Mutating an antibody Fv against a PepSY domain-containing protein

The target was a PepSY domain-containing protein from Geodermatophilus pulveris: MQVGRDHALRIAREDALTAYRDLDAYDVTCEMQGEGWKIDYTPKDQRARGGGPHYVISGDSGDIVSKRYEQ

The starting Fv had these heavy (HC) and light (LC) chains, each numbered sequentially: VH: QVQLQQSGAELVKPGASVKLSCTPSGFTYPIFIVQWVKQRPEQGLEWIGRIYLGIGFIKYDPKFQGKATITADTSSNTAYLQLSSLTSEDTAVYYCASKLSSLSQHIAFRYWGQGTTVTVSS VL: DIEMTQSPSSLGVSVGEKVTMSCKSSQNLLLKFNGKNLLAWYQQKPGQSPKLLIYWASTRYSGVPDRFTGTGSGTDFTLTISSVKAEDLAVYYCQQVKGTPRTFGAGTKLELK

Modelled complex:
């Protein structure tokens, strides 16, 4: 079974909750790029510096192949 | 301290079923992925499948579909591997293993349980 | 399935000797997005569980001695032990983690002469 967009978003959200308390403060984007789902959390408040977490999740395996937290 | 504790050795008869367990401890992750790996005597390692404990997604190697059933109990944070219709080909050591998902760059199996020996004997 | 072929199947060595073993995959393991080869090396001593040595083909896992070196890219990978110690006697497995099912090589057994 391939990992679809909704599954990739759930994986990213569960990981993000380990480091971020309020994910409602972010807009989330999810686009297939190459072999993975690129997921970016961007602060809704444009005055915020840094940002939310960023992921690449394999569409084949569901592995988090890249992630980066921001403050 | 992170550990994967596996259930004890099993001696079973052909045609029976067996259910093995793997309980992670010391993990603080909301998502934990448990991998199951088979190693027959004097043979290599075969990946059976995996489960995401927090969200329940399961993936099997197709050659183990019908033989293996992976489940989990979120209340006990325990993953299970059930093997059905046992034959001598199922005699092996079964490992659970896990990736370090909090460090997403590591797409390798960092943590391994101690292994559970299953012996299928007439 | 991505097939993994290791050679040799076994290797007799003396302490202090340089050792090289091969792992080849049937498909390219390079993940274009991040430029990483999704290949790992494990060491398994008799009666023990496998231990992670190297991930991303060439990155030593924490605590792994620098005598262990992984090289290669794409489909051809090599594990080198620059000066073998007695504690290095084990079976060494490569594993691809790009596709599902995950697959392992058959292993290279390192033995003393």
């Amino acid at each position: 079974m391939q990992v679809g967009r909704d599954h990739a978003l759930r994986i990213a959200r569960e990981d993000a909750l380990t480091a971020y308390r309020d994910l409602d403060a972010y807009d989330v984007t999810c686009e297939m790029q190459g072999e993975g789902w690129k997921i970016d959390y961007t602060p809704k408040d444009q005055r915020a510096r840094g940002g939310g977490p960023h992921y690449v999740i394999s569409g084949d395996s569901g592995d988090i192949v890249s992630k980066r937290y921001e403050q | 301290q992170v550990q994967l504790q596996q259930s004890g050795a099993e001696l079973v008869k052909p045609g029976a079923s067996v259910k093995l367990s793997c309980t992670p401890s010391g993990f603080t992750y909301p998502i934990f992925i448990v991998q199951w790996v088979k190693q027959r005597p004097e043979q290599g390692l075969e990946w059976i499948g995996r489960i995401y404990l927090g969200i329940g997604f399961i993936k099997y190697d197709p050659k183990f579909q019908g033989k293996a059933t992976i489940t989990a109990d979120t209340s006990s944070n325990t993953a299970y591997l059930q093997l059905s219709s046992l034959t001598s080909e199922d005699t092996a050591v079964y490992y659970c293993a896990s990736k370090l998902s909090s460090l997403s760059q590591h797409i390798a199996f960092r943590y391994w349980g101690q292994g559970t020996t299953v012996t299928v004997s007439s | 399935d991505i097939e993994m072929t290791q050679s040799p199947s076994s290797l007799g060595v003396s302490v202090g000797e340089k050792v090289t073993m091969s792992c080849k995959s049937s498909q390219n393991l390079l993940l274009k997005f991040n430029g990483k080869n999704l290949l790992a090396w494990y060491q398994q001593k008799p009666g023990q569980s496998p231990k992670l040595l190297i991930y991303w083909a060439s990155t030593r896992y924490s605590g792994v001695p620098d005598r262990f070196t992984g090289t290669g890219s794409g489909t051809d990978f090599t594990l080198t032990i620059s000066s073998v110690k007695a504690e290095d006697l084990a079976v060494y497995y490569c594993q691809q983690v790009k596709g599902t099912p995950r697959t392992f090589g058959a292993g290279t057994k390192l033995e003393l002469k």

All structures and binding effects described here were predicted by computation, and none was measured in a laboratory.

Adding HC p.Tyr52Lys to the binder was predicted to make binding weaker. In CDR-H2, the tyrosine had rested against target Ile11 and hydrogen-bonded to the backbone of target Gly62. The mutant could not be placed reliably, but a flexible, charged lysine was probably a poor substitute for a ring covering a hydrophobic residue. The starting design was retained.

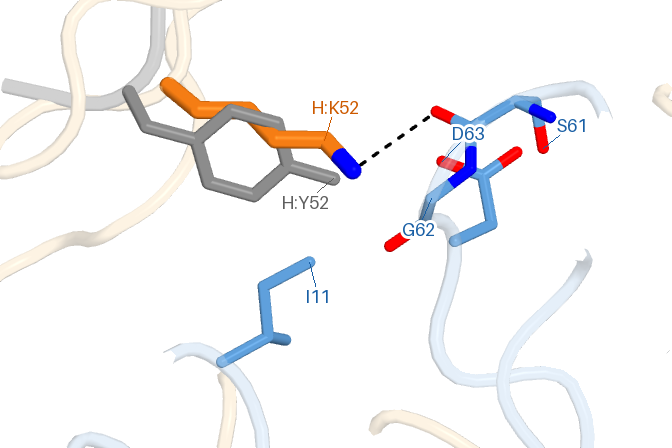
HC p.Tyr52Lys, with the old side chain in gray, the new one in orange, and target Ile11, Ser61, Gly62 and Asp63 in blue. Only one of the repeated predictions is pictured each time, with dashes for its possible hydrogen bonds; the description keeps to bonds found in a majority of the models.

HC p.Ser101Glu had essentially no effect on predicted binding. This CDR-H3 serine had only grazed target Asp15, and glutamate found no lasting partner. With little lost and nothing gained, the mutation was dropped.

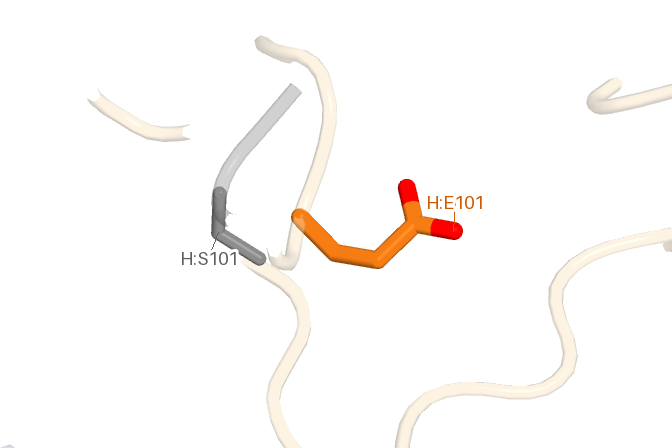
HC p.Ser101Glu, with no target residue near enough to be drawn.

HC p.Pro30Leu/p.Leu103Tyr seemed to leave computed affinity lower. HC Pro30, in CDR-H1, had sat against Thr18 on the target helix, while HC Leu103, in CDR-H3, had brushed target Lys67. Losing the rigid proline may have loosened its loop, but the mutant's placement was uncertain and neither mutation could be blamed alone. Both were discarded.

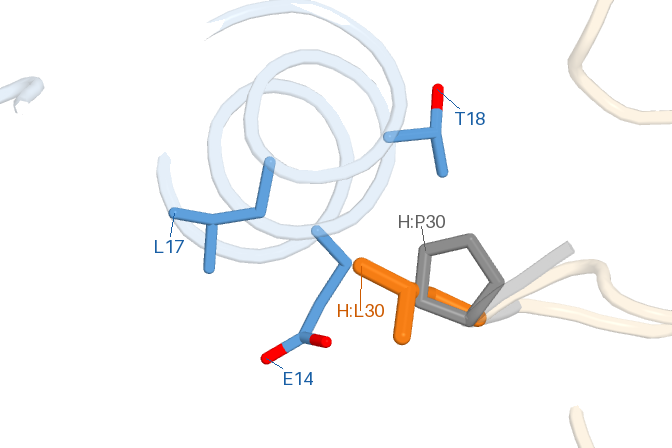
HC p.Pro30Leu beside target Glu14, Leu17 and Thr18.

With HC p.Ser101Arg applied, binding was expected to be reduced, so serine stayed. No dependable model of the complex emerged, and the serine's faint contact with target Asp15 did not explain the decline. Since glutamate had been tolerated, arginine's positive charge or longer reach may have been the difficulty.

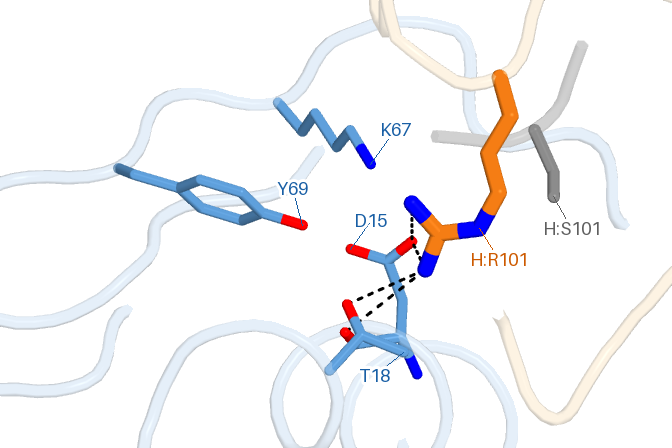
HC p.Ser101Arg with target Asp15, Thr18, Lys67 and Tyr69.

Adding HC p.Gly54Arg/LC p.Thr100Leu was predicted to make binding much tighter, and this mutant became the best design so far. In CDR-H2, where glycine had made no steady contact, HC Arg54 formed a salt bridge with Glu14 on the target helix. In CDR-L3, LC Leu100 kept the threonine's packing against target Ser61, added packing against target Gln2, and moved its backbone hydrogen bond from target Asp60 to Gln2.

Elsewhere, HC Lys59 switched its hydrogen bond from the backbone of target Met1 to that of Gln2, HC Ile31 left target Glu14, and HC Ser102 lost its backbone bond to target Lys67. The new charge pair and broader packing probably outweighed these losses, although each mutation's share remained unknown.

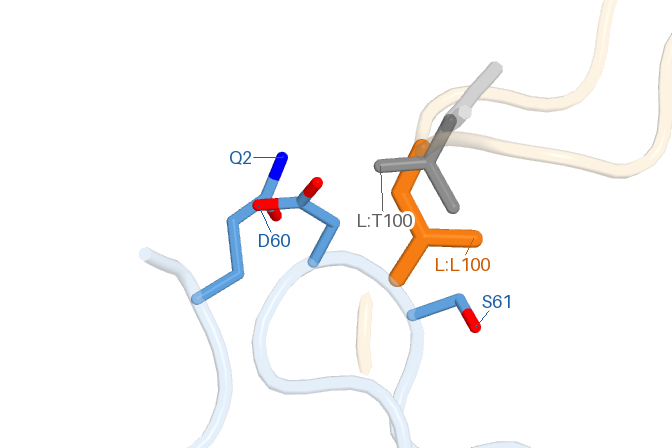
LC p.Thr100Leu with target Gln2, Asp60 and Ser61.

HC p.Ile55Tyr made little difference to modelled binding and was not kept. The CDR-H2 isoleucine had lain across target Arg10, Ile11 and Glu14, with a backbone hydrogen bond to Arg10. Tyrosine still covered target Arg10 and Ile11 but exchanged the other contacts for a hydrogen bond to target His7, apparently an even trade.

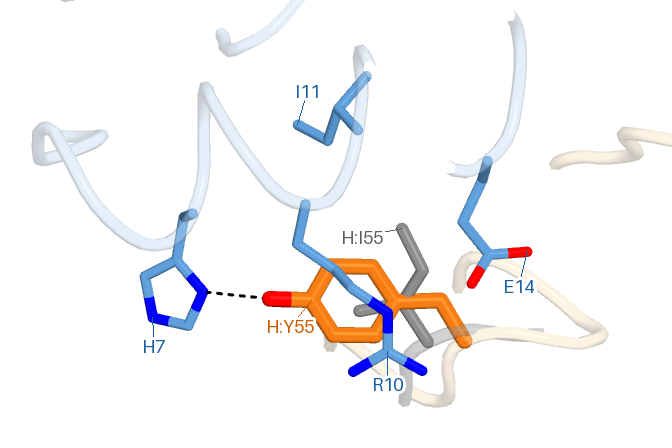
HC p.Ile55Tyr with target His7, Arg10, Ile11 and Glu14.

It appeared that HC p.Arg50Tyr left predicted affinity higher, and it joined the best design so far. Both residues at this CDR-H2 position hydrogen-bonded to the backbone of target Ser61, and HC Ile107 lost its packing against target Asp63, so the contacts did not explain the gain. Perhaps the stiffer tyrosine offered the same bond at a smaller cost in flexibility.

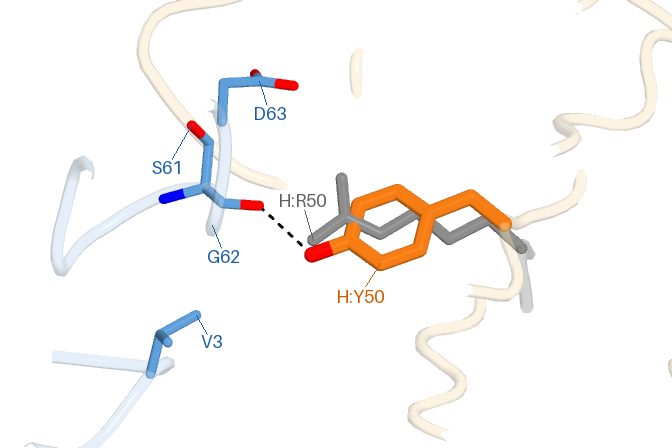
HC p.Arg50Tyr beside target Val3, Ser61, Gly62 and Asp63.

With HC p.Phe57Asp/LC p.Leu100Ile applied, computed binding was greatly reduced, and the pair was rejected. HC Phe57, in CDR-H2, had covered target Val3 and His7. Aspartate retained the His7 contact and gained a salt bridge to target Arg10, but gave up Val3. HC Phe32 also left target Ile11 and Glu14, and HC Ile55 lost its bond to target Arg10. Because LC Ile100 reproduced the leucine's contacts, the lost aromatic ring was the likelier cause, though it was not tested alone.

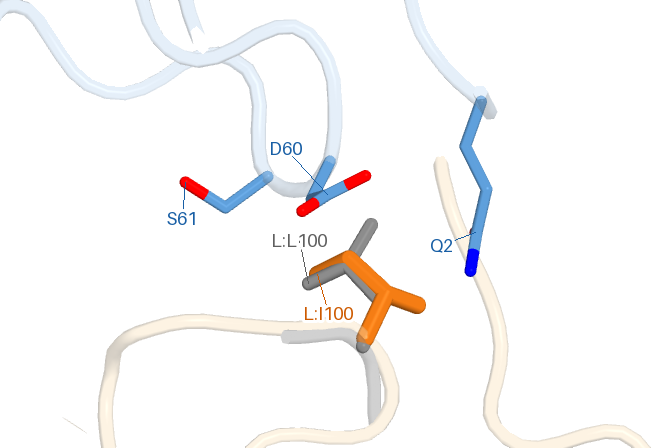
LC p.Leu100Ile with target Gln2, Asp60 and Ser61.

Adding HC p.Ser102Tyr/LC p.Val97Gly was expected to make binding weaker, and neither was carried forward. The CDR-H3 tyrosine only skimmed target Asp15 and Lys67, while the CDR-L3 glycine, like valine, hardly reached target Ser61 and Asp63. HC Phe57 and HC Ile107 actually gained packing, so the contacts left the result unexplained. Glycine may have deprived its loop of support.

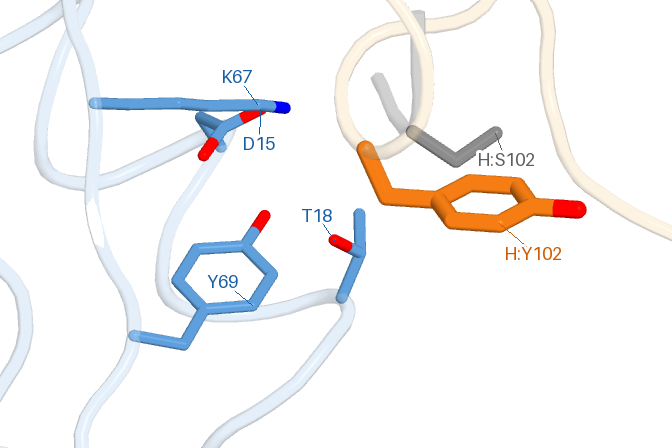
HC p.Ser102Tyr with target Asp15, Thr18, Lys67 and Tyr69.

HC p.Tyr50Phe/p.Gln105Arg weakened predicted binding and was set aside. Lacking the hydroxyl, HC Phe50 could not hydrogen-bond to the backbone of target Ser61. In CDR-H3, HC Arg105 lost the glutamine's light touch on target Ile64, and elsewhere HC Phe32 left target Asp15. The missing hydrogen bond was a plausible cause, although the arginine could have contributed.

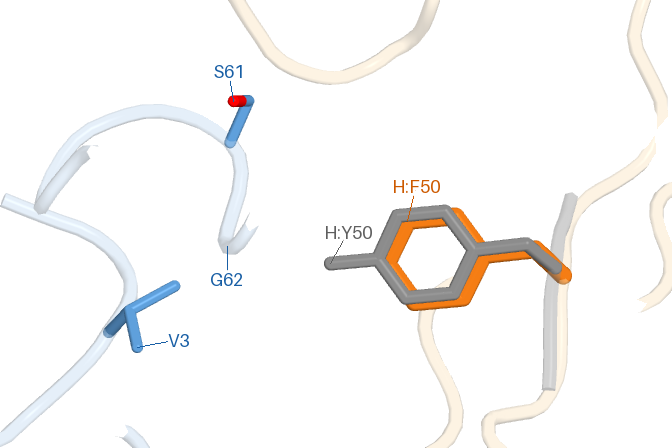
HC p.Tyr50Phe beside target Val3, Ser61 and Gly62.

HC p.Ser101Val/LC p.Asn34Arg seemed to leave computed affinity about where it was, and was not adopted. In the best design so far, HC Ser101 had hydrogen-bonded to target Asp15 and, through its backbone, to target Lys67. Valine held neither. In CDR-L1, however, LC Arg34 turned a marginal contact with target Val65 into a hydrogen bond to its backbone, which may have compensated.

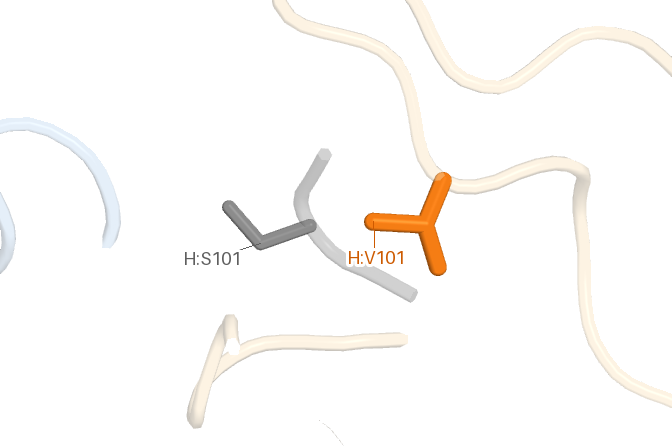
HC p.Ser101Val, with the old binder laid onto the new pose and no target residue close enough to be drawn.

With LC p.Leu30Ile/p.Val97Ile applied, modelled binding was roughly maintained, and the design stayed unchanged. Both were conservative swaps at the fringe of the interface, where LC position 30 still grazed target Glu35 and LC position 97 still grazed target Ser61 and Asp63. Other packing merely shifted, with LC Lys32 replacing LC Leu31 against target Glu35 and HC Phe32 trading target Ile11 for Thr18.

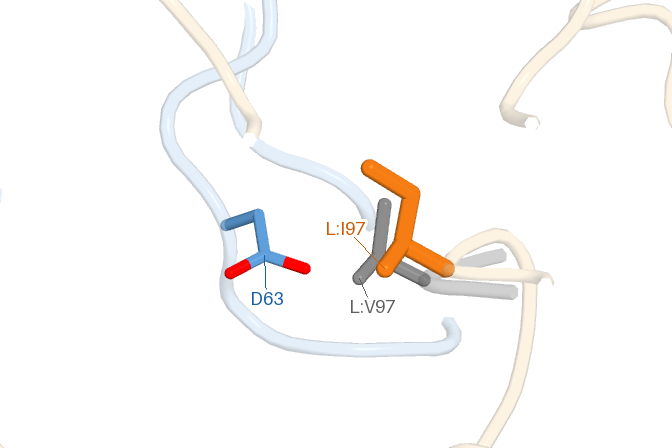
LC p.Val97Ile with target Asp63.

Adding LC p.Leu100Gln/p.Arg102Ser was predicted to make binding much weaker, so both CDR-L3 mutations were discarded. Serine, short and uncharged, could not maintain the arginine's salt bridge to target Asp63. Glutamine left target Gln2, settling against target Asp60 and Ser61 and bonding to the latter's backbone. Across the interface, HC Phe32 lost packing along the target helix, while HC Tyr29 and HC Ile31 gained contacts there. Losing the charge pair probably mattered, but its effect was not isolated.

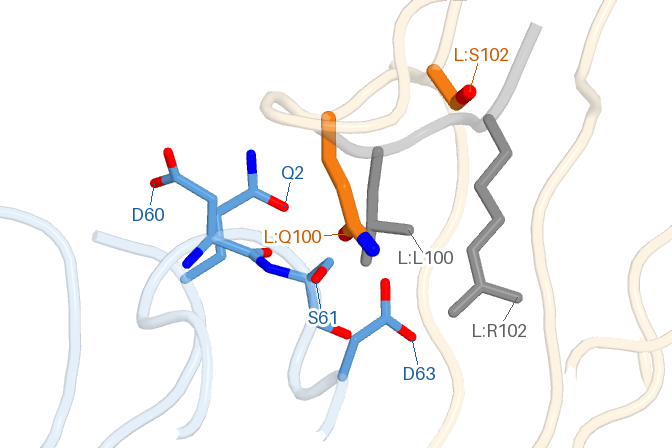
LC p.Leu100Gln/p.Arg102Ser with target Gln2, Asp60, Ser61 and Asp63.

HC p.Ser101Tyr/LC p.Arg102Lys improved predicted binding and became the best design so far. LC Lys102 preserved the positive charge and the salt bridge to target Asp63. HC Tyr101 gave up the serine's hydrogen bonds and only brushed target Asp15 and Lys67. Nearby, HC Gln105 gained packing against target Ser66 and HC Ile107 against target Asp63, although HC Lys99 lost its salt bridge to that aspartate and HC Phe32 left target Ile11. The benefit may have come from CDR-H3 settling differently, and neither mutation could be credited alone.

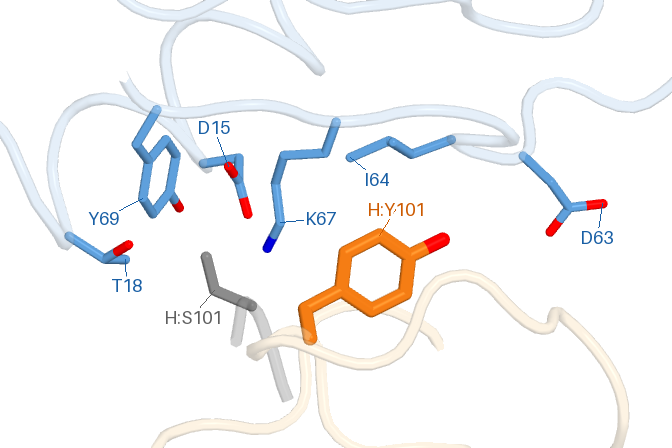
HC p.Ser101Tyr with target Asp15, Thr18, Asp63, Ile64, Lys67 and Tyr69.

It appeared that LC p.Leu31Ala/p.Leu100Tyr left computed affinity far lower, and the pair was rejected. LC Leu31, in CDR-L1, had rested on target Glu35 and Val65, and LC Leu100 on target Gln2 and Ser61. Alanine presumably removed hydrophobic packing, and tyrosine may have been too bulky, but the mutant gave no trustworthy structure to confirm either idea.

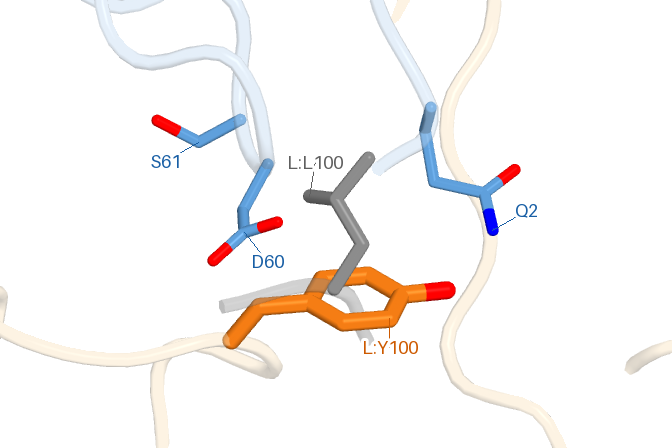
LC p.Leu100Tyr beside target Gln2, Asp60 and Ser61.

The best design overall carried HC p.Arg50Tyr/p.Gly54Arg/p.Ser101Tyr and LC p.Thr100Leu/p.Arg102Lys. Its interface was modelled with confidence, and it was predicted to bind far better than the starting Fv.

Its sequence was: VH: QVQLQQSGAELVKPGASVKLSCTPSGFTYPIFIVQWVKQRPEQGLEWIGYIYLRIGFIKYDPKFQGKATITADTSSNTAYLQLSSLTSEDTAVYYCASKLYSLSQHIAFRYWGQGTTVTVSS VL: DIEMTQSPSSLGVSVGEKVTMSCKSSQNLLLKFNGKNLLAWYQQKPGQSPKLLIYWASTRYSGVPDRFTGTGSGTDFTLTISSVKAEDLAVYYCQQVKGLPKTFGAGTKLELK

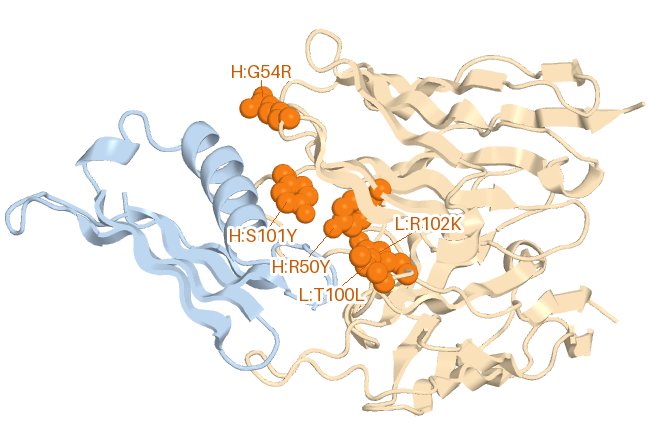
The whole final complex, with the target in pale blue, the binder in pale orange and side chains that differ from the start as orange spheres.

Along the target helix and neighbouring Val3, the predictions favored hydrophobic and aromatic cover from HC Phe32, Tyr52, Ile55 and Phe57, with HC Arg54 pairing with target Glu14. At the target loop from Ser61 to Asp63, they favored tyrosines at HC 50 and 52 to bond to the backbone, leucine at LC 100, and a positive side chain at LC 102. On the target strands, they favored nonpolar packing from LC Leu31 and Phe33, supported by HC Gln105, with LC Lys98 pairing with nearby target Glu35.

The predictions disfavored lysine at HC 52 and arginine at HC 101, an otherwise tolerant position. On the less direct evidence of paired mutations, they also argued against putting an acid at HC 57, removing the hydroxyl at HC 50, shrinking LC Leu31 or neutralizing LC 102. An added polar contact did not reliably improve predicted binding when existing packing was given up for it.